Client: The target is a DUF1104 domain-containing protein from Campylobacterales: MKQLFKLIFVIIFTSTLFAEDFSEMSTQELIAIMGYVKPANLPKFKSELRSRVSSMSSNEKKKYKKNLSKMK
The starting binder is an antibody Fv: VH: EVQLLESGGGLVQPGGSLRLSCAASGFTISRSDMSWVRQAPGKGLEWVSAINAYLGTTYYADSVKGRFTISRDNSKNTLYLQMNSLRAEDTAVYYCAKDHNREQYIDFWGQGTLVTVSS VL: DIQMTQSPSSLSASVGDRVTITCRASQSINTNLNWYQQKPGKAPKLLIYAASSLQSGVPSRFSGSGSGTDFTLTISSLQPEDFATYYCQQDADYPSTFGQGTKVEIK

Backbone model:
């Protein structure tokens, strides 16, 4: 229930506040919305997310890898 | 030019409450990750709390979790730290900080506001 | 939580000396390590971000190196204005954490 409310908030927030410029989001925020980006925005999202991978910490990489399954 | 101006510090008794404000100018606070960092007299820096720009996710040091709340009012371009159940060890200068969203380093600091918690 | 340990806690040096300060993380933080300078009564100032990237306006005598768990701040030729306290900070994970600081004093 708590996780579902977070997901609904994230989807609404991403669709209304910053539809085109993921480059201004933190790496933690980008990881949090994996799997919830609208198809039209997915190419830009994947490009930005990929540019962050080399600088991710161990904990960020773990969360990123877990969330990869949500993008399929 | 980026400027951060903290206010709301002062003397408060243990168990009391205080709200710190940080008026931001030169950038839009809703588009920047923001944080609070404190420094007890004669001691080192301690990260306290942060809020993410776009999702508004909040984070806290264990020492303040459940007692402090970071928030912002985007219409006033102002960051807040609500401090409840204050303790002597919360005595410090509190700095408002603008974080770089992508890289997460602190690129701008306020001048600090002193909070003293004593009987 | 990721603990940051700075070494030494303090040092005494003369103008012109090469100064080296180290910072160790309790787990790998990749290059997510920043260095700050603080003078008495002032807010900290960013020197180095991402382990080795020099912030705009910071003199080139400051340099940073390292990745993973071991990091170094170097001042190649200490100047009078460099007597201050230096802090490392990891920004790899929340909660973010600072080292305990290194005070650089005039000898």
């Amino acid at each position: 229930m708590k996780q579902l409310f977070k997901l609904i908030f994230v989807i609404i927030f991403t669709s209304t506040l910053f539809a085109e410029d993921f480059s201004e989001m933190s790496t933690q925020e980008l990881i949090a919305i994996m799997g919830y980006v609208k198809p039209a925005n997915l190419p830009k999202f994947k490009s930005e997310l990929r540019s962050r991978v080399s600088s991710m910490s161990s904990n960020e990489k773990k969360k990123y890898k877990k969330n990869l399954s949500k993008m399929k | 030019e980026v400027q951060l101006l903290e206010s709301g510090g002062g003397l408060v008794q243990p168990g009391g409450s205080l709200r710190l404000s940080c008026a931001a100018s030169g950038f839009t606070i809703s588009r920047s990750d923001m944080s609070w960092v404190r420094q007890a007299p004669g001691k080192g820096l301690e990260w306290v709390s942060a809020i993410n720009a776009y999702l508004g996710t909040t984070y806290y040091a264990d020492s303040v979790k459940g007692r402090f709340t970071i928030s912002r009012d985007n219409s006033k371009n102002t960051l807040y730290l609500q401090m409840n159940s204050l303790r002597a060890e919360d005595t410090a200068v509190y700095y408002c900080a603008k974080d770089h969203n992508r890289e997460q380093y602190i690129d701008f600091w306020g001048q600090g506001t002193l909070v003293t918690v004593s009987s | 939580d990721i603990q940051m340990t700075q070494s030494p806690s303090s040092l005494s040096a003369s103008v012109g000396d090469r100064v080296t300060i180290t910072c160790r993380a309790s787990q790998s933080i990749n290059t997510n390590l920043n260095w700050y300078q603080q003078k008495p009564g002032k807010a900290p100032k960013l020197l180095i971000y991402a382990a080795s990237s020099l912030q705009s306006g910071v003199p080139s005598r400051f340099s940073g190196s390292g990745s993973g768990t071991d990091f170094t701040l170097t001042i190649s030729s200490l100047q009078p204005e460099d007597f201050a306290t230096y802090y490392c900070q990891q920004d790899a994970d929340y909660p973010s954490t600072f080292g305990q600081g290194t005070k650089v004093e005039i000898k």

Where does it sit?

Consultant: On a mostly helical surface. The heavy chain covers acidic E24 and E29 and hydrophobic F13, M25 and I33, and reaches E48. The light chain lies along S54 to N59 and meets Q28. H: and L: mark the binder's chains, target residues have no prefix, and numbering is sequential along each chain. All structures and binding effects here come from computation, not measurement. Each trial is compared with the best design so far, the reference.

Client: The first trial combines H:D33E, H:N101M and L:D93G. H:D33 sits near like-charged E29, H:N101 hydrogen-bonds to the E24 backbone, and L:D93 to N59. Is affinity expected to increase?

Consultant: No; a large decrease is expected, with no reliable pose. Methionine and glycine cannot make those side-chain bonds, and glutamate keeps the repulsive charge, so any of them could contribute.

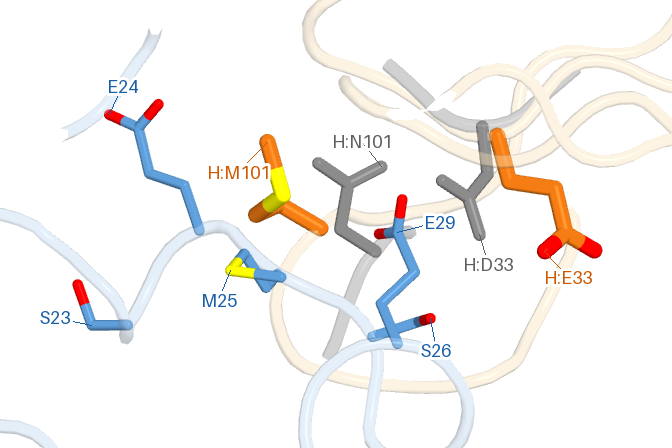
H:N101M and H:D33E overlaid on the reference pose near E24 and E29, with old side chains gray, new ones orange and target residues blue. These views use one predicted model apiece and draw its polar contacts as dashes; the text goes by what most predictions agree on, which may be fewer bonds.

Client: Rate H:G56H, L:S28H and L:D93H: helps, hurts, or neutral? H:G56 grazes E29, L:S28 grazes S58, and L:D93 bonds to N59.

Consultant: Hurts badly, by prediction. The binder has no convincing placement. Three new rings may crowd the interface, but their effects cannot be separated.

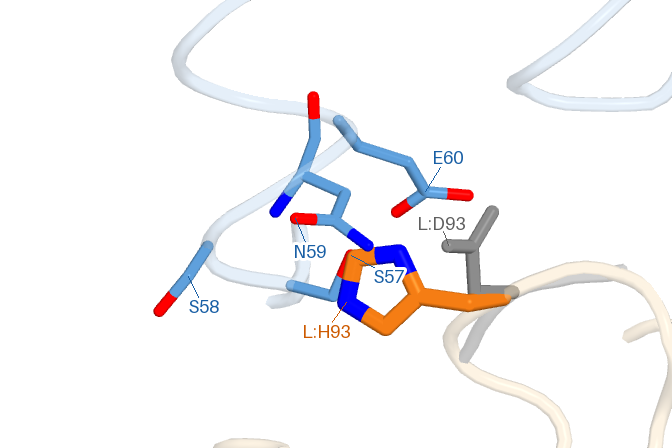
L:D93H overlaid on the reference pose beside S57 to E60.

Client: In CDR-H2, H:N52 rests against E29. Your verdict on H:N52K: tighter, looser, or the same?

Consultant: Much tighter in the model, and this becomes the reference. Lysine keeps the E29 contact and adds a hydrogen bond to S26. Its reach probably helps, as may a positive charge near E29 and H:D33.

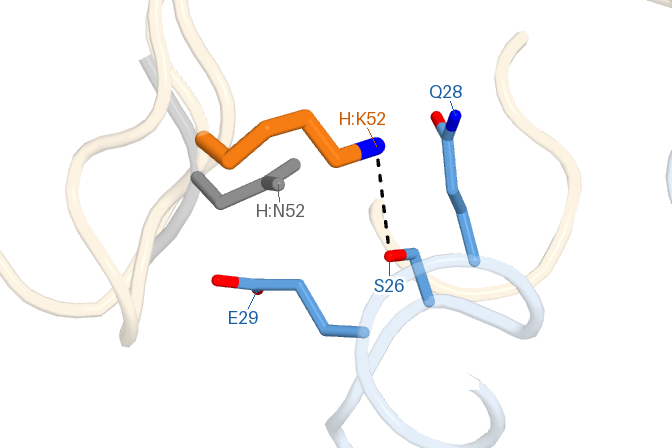
H:N52K with S26, Q28 and E29.

Client: H:Y54 lies against F13, M25 and E29, bonding to E24 and, through its backbone, to E29. Should H:Y54N raise affinity?

Consultant: No; a steep drop is predicted, and the pose becomes uncertain. Lost ring packing may contribute, though one substitution cannot show that a ring is required.

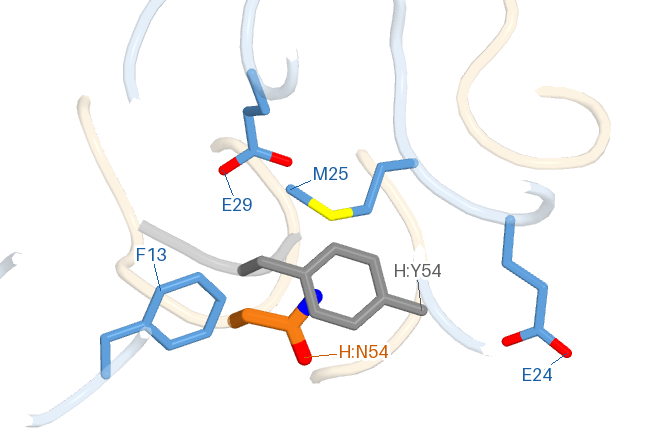
H:Y54N overlaid on the reference pose among F13, E24, M25 and E29.

Client: How do you rate H:N101D with L:Y94Q? H:N101 bonds to the E24 backbone, and L:Y94 leans on Q28.

Consultant: They are predicted to hurt greatly, leaving no trustworthy pose. Aspartate lacks asparagine's hydrogen-bond donor and brings negative charge toward E24, while glutamine gives up the ring. Either could be responsible.

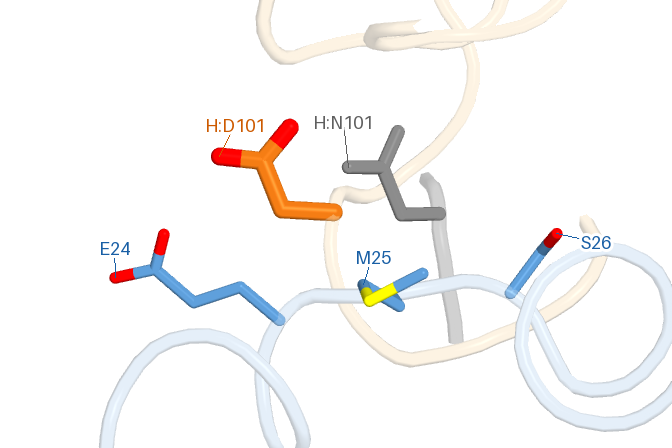
H:N101D overlaid on the reference pose by E24, M25 and S26.

Client: H:D33 is near E29, and H:L55 nestles against F13, E29 and I33. Tighter, looser, or the same with H:D33E and H:L55R?

Consultant: Far looser, the model says, with no settled pose. Arginine probably suits the hydrophobic patch poorly, but H:D33E may share the blame.

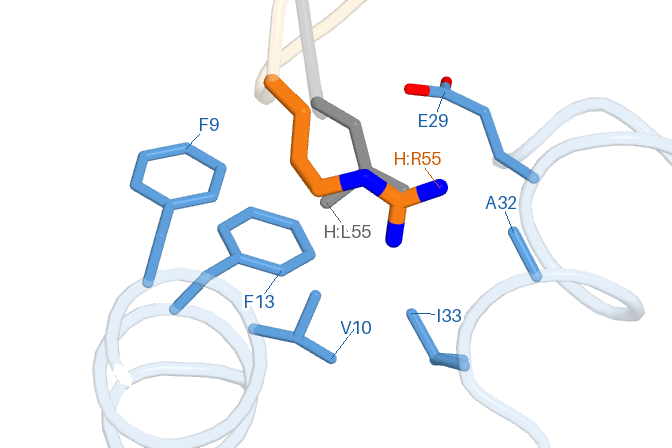
H:L55R overlaid on the reference pose near F13, E29 and I33.

Client: H:Y59 brushes Q28, and L:N30 bonds to the backbone of S54 and M56. Do you expect higher affinity from H:D33L, H:Y59H and L:N30H?

Consultant: No; I expect much lower affinity, and no dependable pose emerges. Removing the charge beside E29 is not enough in this combination. Histidine may fail to reproduce the L:N30 bonds.

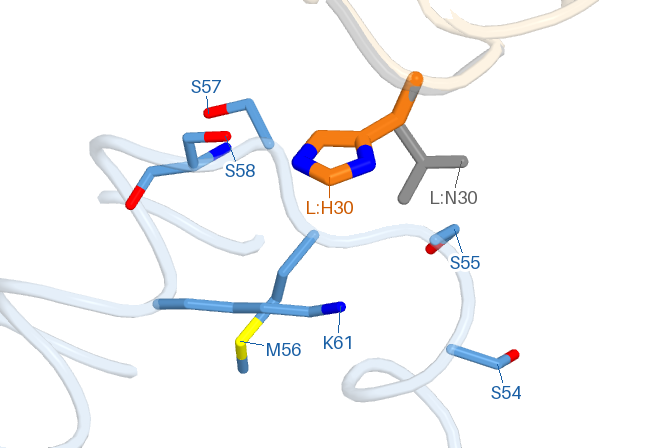
L:N30H overlaid on the reference pose along S54 to S58.

Client: In CDR-H3, H:R102 forms a salt bridge with E48 and lies against R52 despite their like charges. Does H:R102Q help, hurt, or do neither?

Consultant: It hurts severely in the prediction, and the placement becomes unreliable. The salt bridge probably outweighs any repulsion from R52.

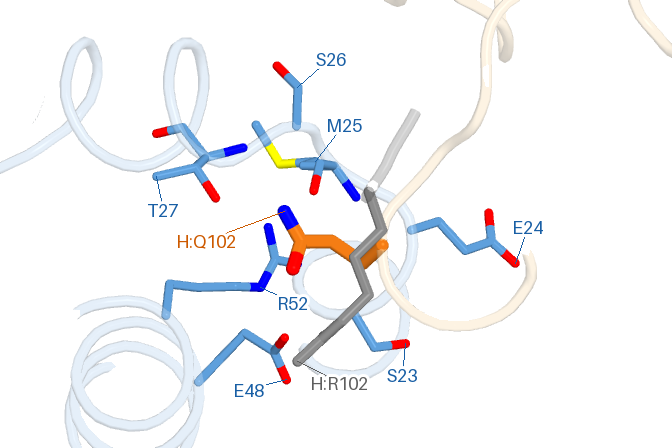
H:R102Q overlaid on the reference pose, with E48, R52 and S23 to T27.

Client: And your verdict on H:R102W, at that same contact with E48 and R52?

Consultant: Predicted to be far looser, again without a credible pose. Neither a polar amide nor a large ring replaces arginine, which suggests that its charge and reach matter.

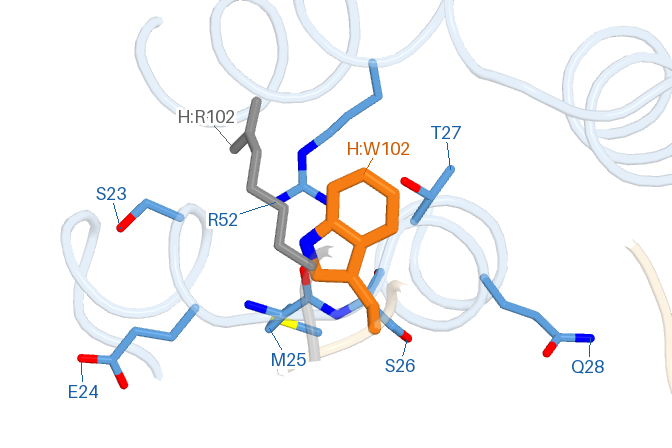
H:R102W overlaid on the reference pose, with R52 and S23 to Q28.

Client: H:A53, H:Y59 and L:S28 only skim E29, Q28 and S58, respectively. Are H:A53R, H:Y59Q and L:S28E expected to increase affinity?

Consultant: No; a large decrease is expected. H:R53 meets E24 and L:E28 bonds to S58, while H:Q59 has no lasting contact. H:Y54 gains T14 and L:Q27 gains N59, but the bonds from H:N101 to E24 and L:A92 to S57 disappear. The new contacts may come at the cost of better ones.

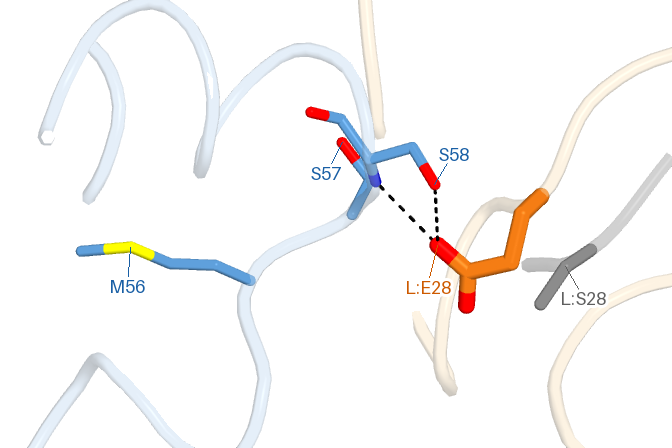
L:S28E with M56, S57 and S58.

Client: Rate H:Y54F with L:D91T. H:Y54 bonds to E24 and covers F13, M25 and E29, while L:D91 has no stable contact.

Consultant: The pair is predicted to help, and becomes the reference. H:F54 loses the hydrogen bond to E24 but keeps the packing, and L:T91 grazes Q28. H:R31 gains a salt bridge with D21, and H:K52 a bond to Q28. The hydroxyl seems dispensable, and shedding an acid near an acidic surface may help, but neither mutation is isolated.

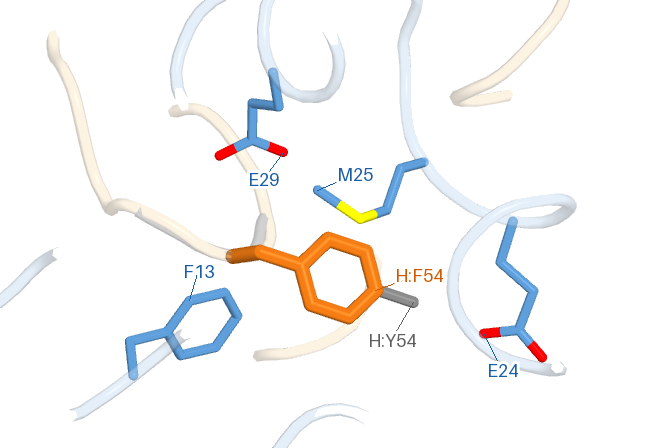
H:Y54F with F13, E24, M25 and E29.

Client: H:L55 sits against F13, E29 and I33. Is H:L55Y tighter, looser, or the same?

Consultant: Looser, as modelled. Tyrosine reaches F9, V10 and A32 and retains E29 and I33, but loses F13. Leucine's compact shape probably fits this patch better.

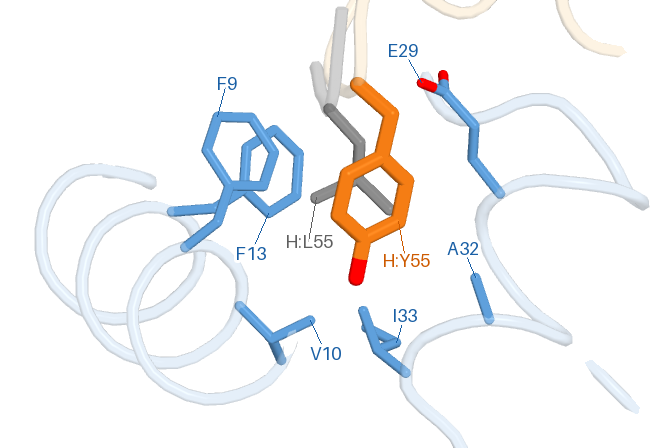
H:L55Y with F9, V10, F13, E29, A32 and I33.

Client: L:N32 bonds to the S55 backbone, the L:A92 backbone bonds to S57, and L:S96 has no steady partner. Should L:N32K, L:A92G and L:S96Y increase affinity?

Consultant: Yes, an increase is expected, and all three enter the reference. L:K32 trades its old bond for a salt bridge with E60, L:G92 keeps the S57 bond, and L:Y96 brushes Q28. L:Q27 and the L:S28 backbone gain bonds to S58, while H:R102 loses one to S51. The salt bridge is a plausible contributor, but the credit belongs to the group.

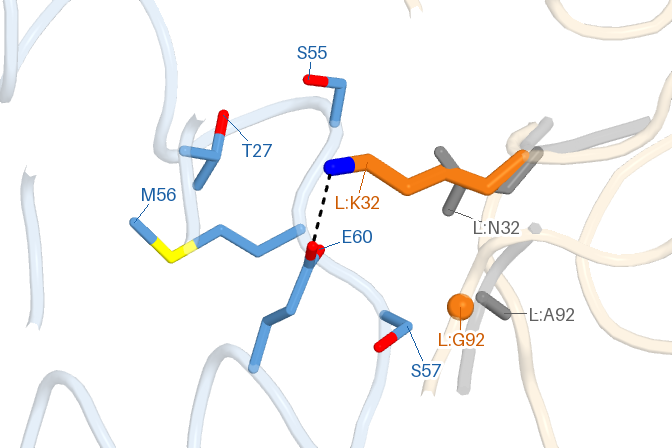
L:N32K and L:A92G with S55, S57 and E60.

Client: H:K52 contacts S26 and E29, L:G92 bonds to S57, and L:Y94 rests on Q28. Your rating for H:K52D, L:G92V and L:Y94E?

Consultant: They hurt heavily, by prediction, and no pose is convincing. Two new acids near E29 probably repel it, and valine may crowd the loop.

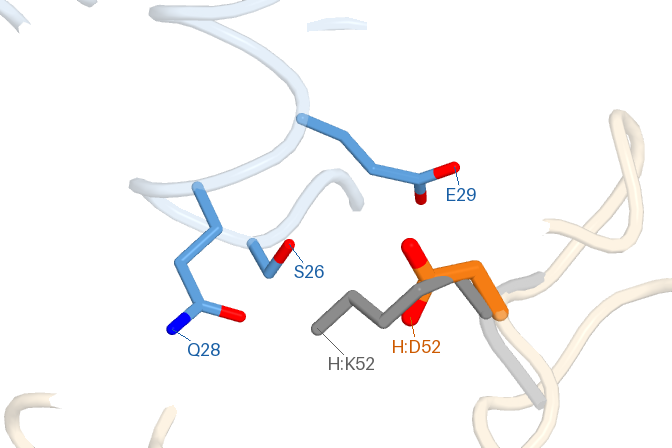
H:K52D overlaid on the reference pose by S26, Q28 and E29.

Client: L:S28 holds S58 through its backbone, and L:Y96 just reaches Q28. What is the verdict on L:S28R with L:Y96F?

Consultant: About the same predicted binding, so the reference stays. Both positions keep their contacts, though L:Q27 loses its bond to S58. Backbone bonds presumably depend little on this side chain.

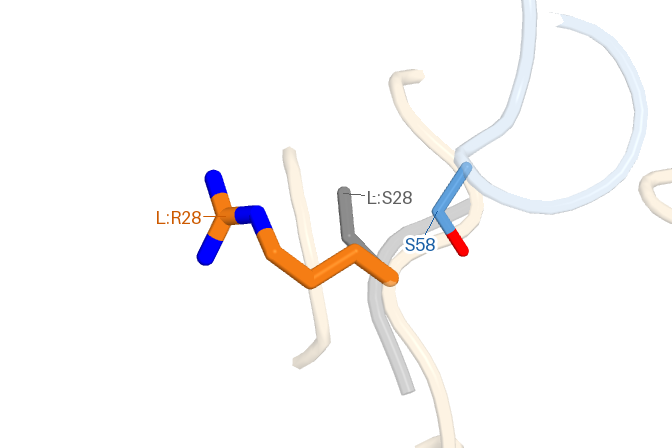
L:S28R beside S58.

Client: H:F54 covers F13, E24, M25 and E29, and the L:S28 backbone bonds to S58. Would H:F54S with L:S28D raise affinity?

Consultant: No; little change is expected, and the reference stands. L:D28 keeps the backbone bonds, but H:S54 touches only M25. H:R31 loses its salt bridges with D21 and E24, and H:K52 its S26 bond. New contacts from H:L55 to M25, H:Q104 to S26 and L:G92 to Q28 may compensate. So the ring is not essential in this background, and the contacts do not explain why asparagine fares so much worse in the earlier one.

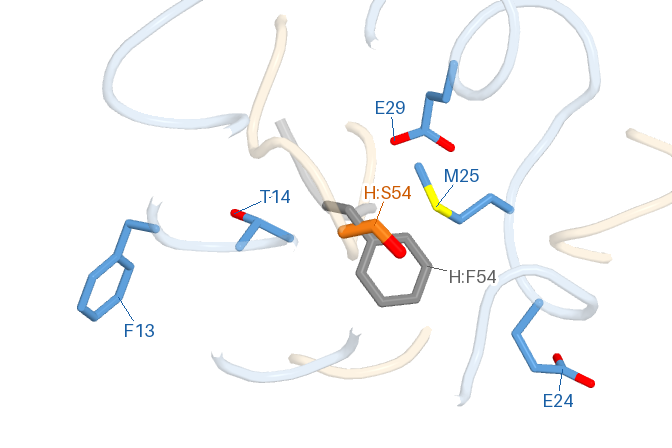
H:F54S with F13, T14, E24, M25 and E29.

Client: Which design is best overall?

Consultant: The one carrying H:N52K, H:Y54F, L:N32K, L:D91T, L:A92G and L:S96Y, with a confident pose and far better predicted binding than the start: VH: EVQLLESGGGLVQPGGSLRLSCAASGFTISRSDMSWVRQAPGKGLEWVSAIKAFLGTTYYADSVKGRFTISRDNSKNTLYLQMNSLRAEDTAVYYCAKDHNREQYIDFWGQGTLVTVSS VL: DIQMTQSPSSLSASVGDRVTITCRASQSINTKLNWYQQKPGKAPKLLIYAASSLQSGVPSRFSGSGSGTDFTLTISSLQPEDFATYYCQQTGDYPYTFGQGTKVEIK

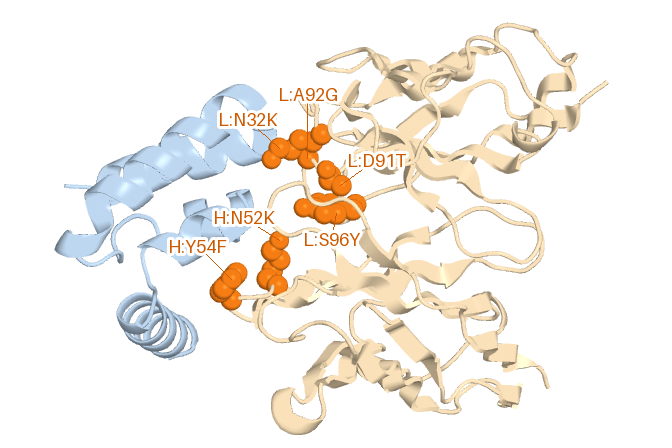
The final complex, with the target pale blue, the binder pale orange and mutated side chains as orange spheres.

Client: What does this target want from a binder?

Consultant: The predictions favor long, positive side chains facing its acids. Single mutations support H:K52 by S26 and E29, and H:R102 at E48. The final model also pairs H:R31 with D21 and E24, and L:K32 with E60.

At the hydrophobic patch, they favor leucine at H:55 against F9, F13 and I33. Phenylalanine suits H:54, although serine is tolerated alongside L:S28D.

Supporting contacts, never tested singly, include the amides of H:N101 and L:N30 on the target's backbone, L:Y94 on Q28, L:D93 with N59 and K63, and backbone bonds from L:G92 to S57 and L:S28 to S58.

The predictions argue against replacing H:R102, enlarging H:L55 or placing asparagine at H:54. With less certainty, they also disfavor adding acids near E24 and E29.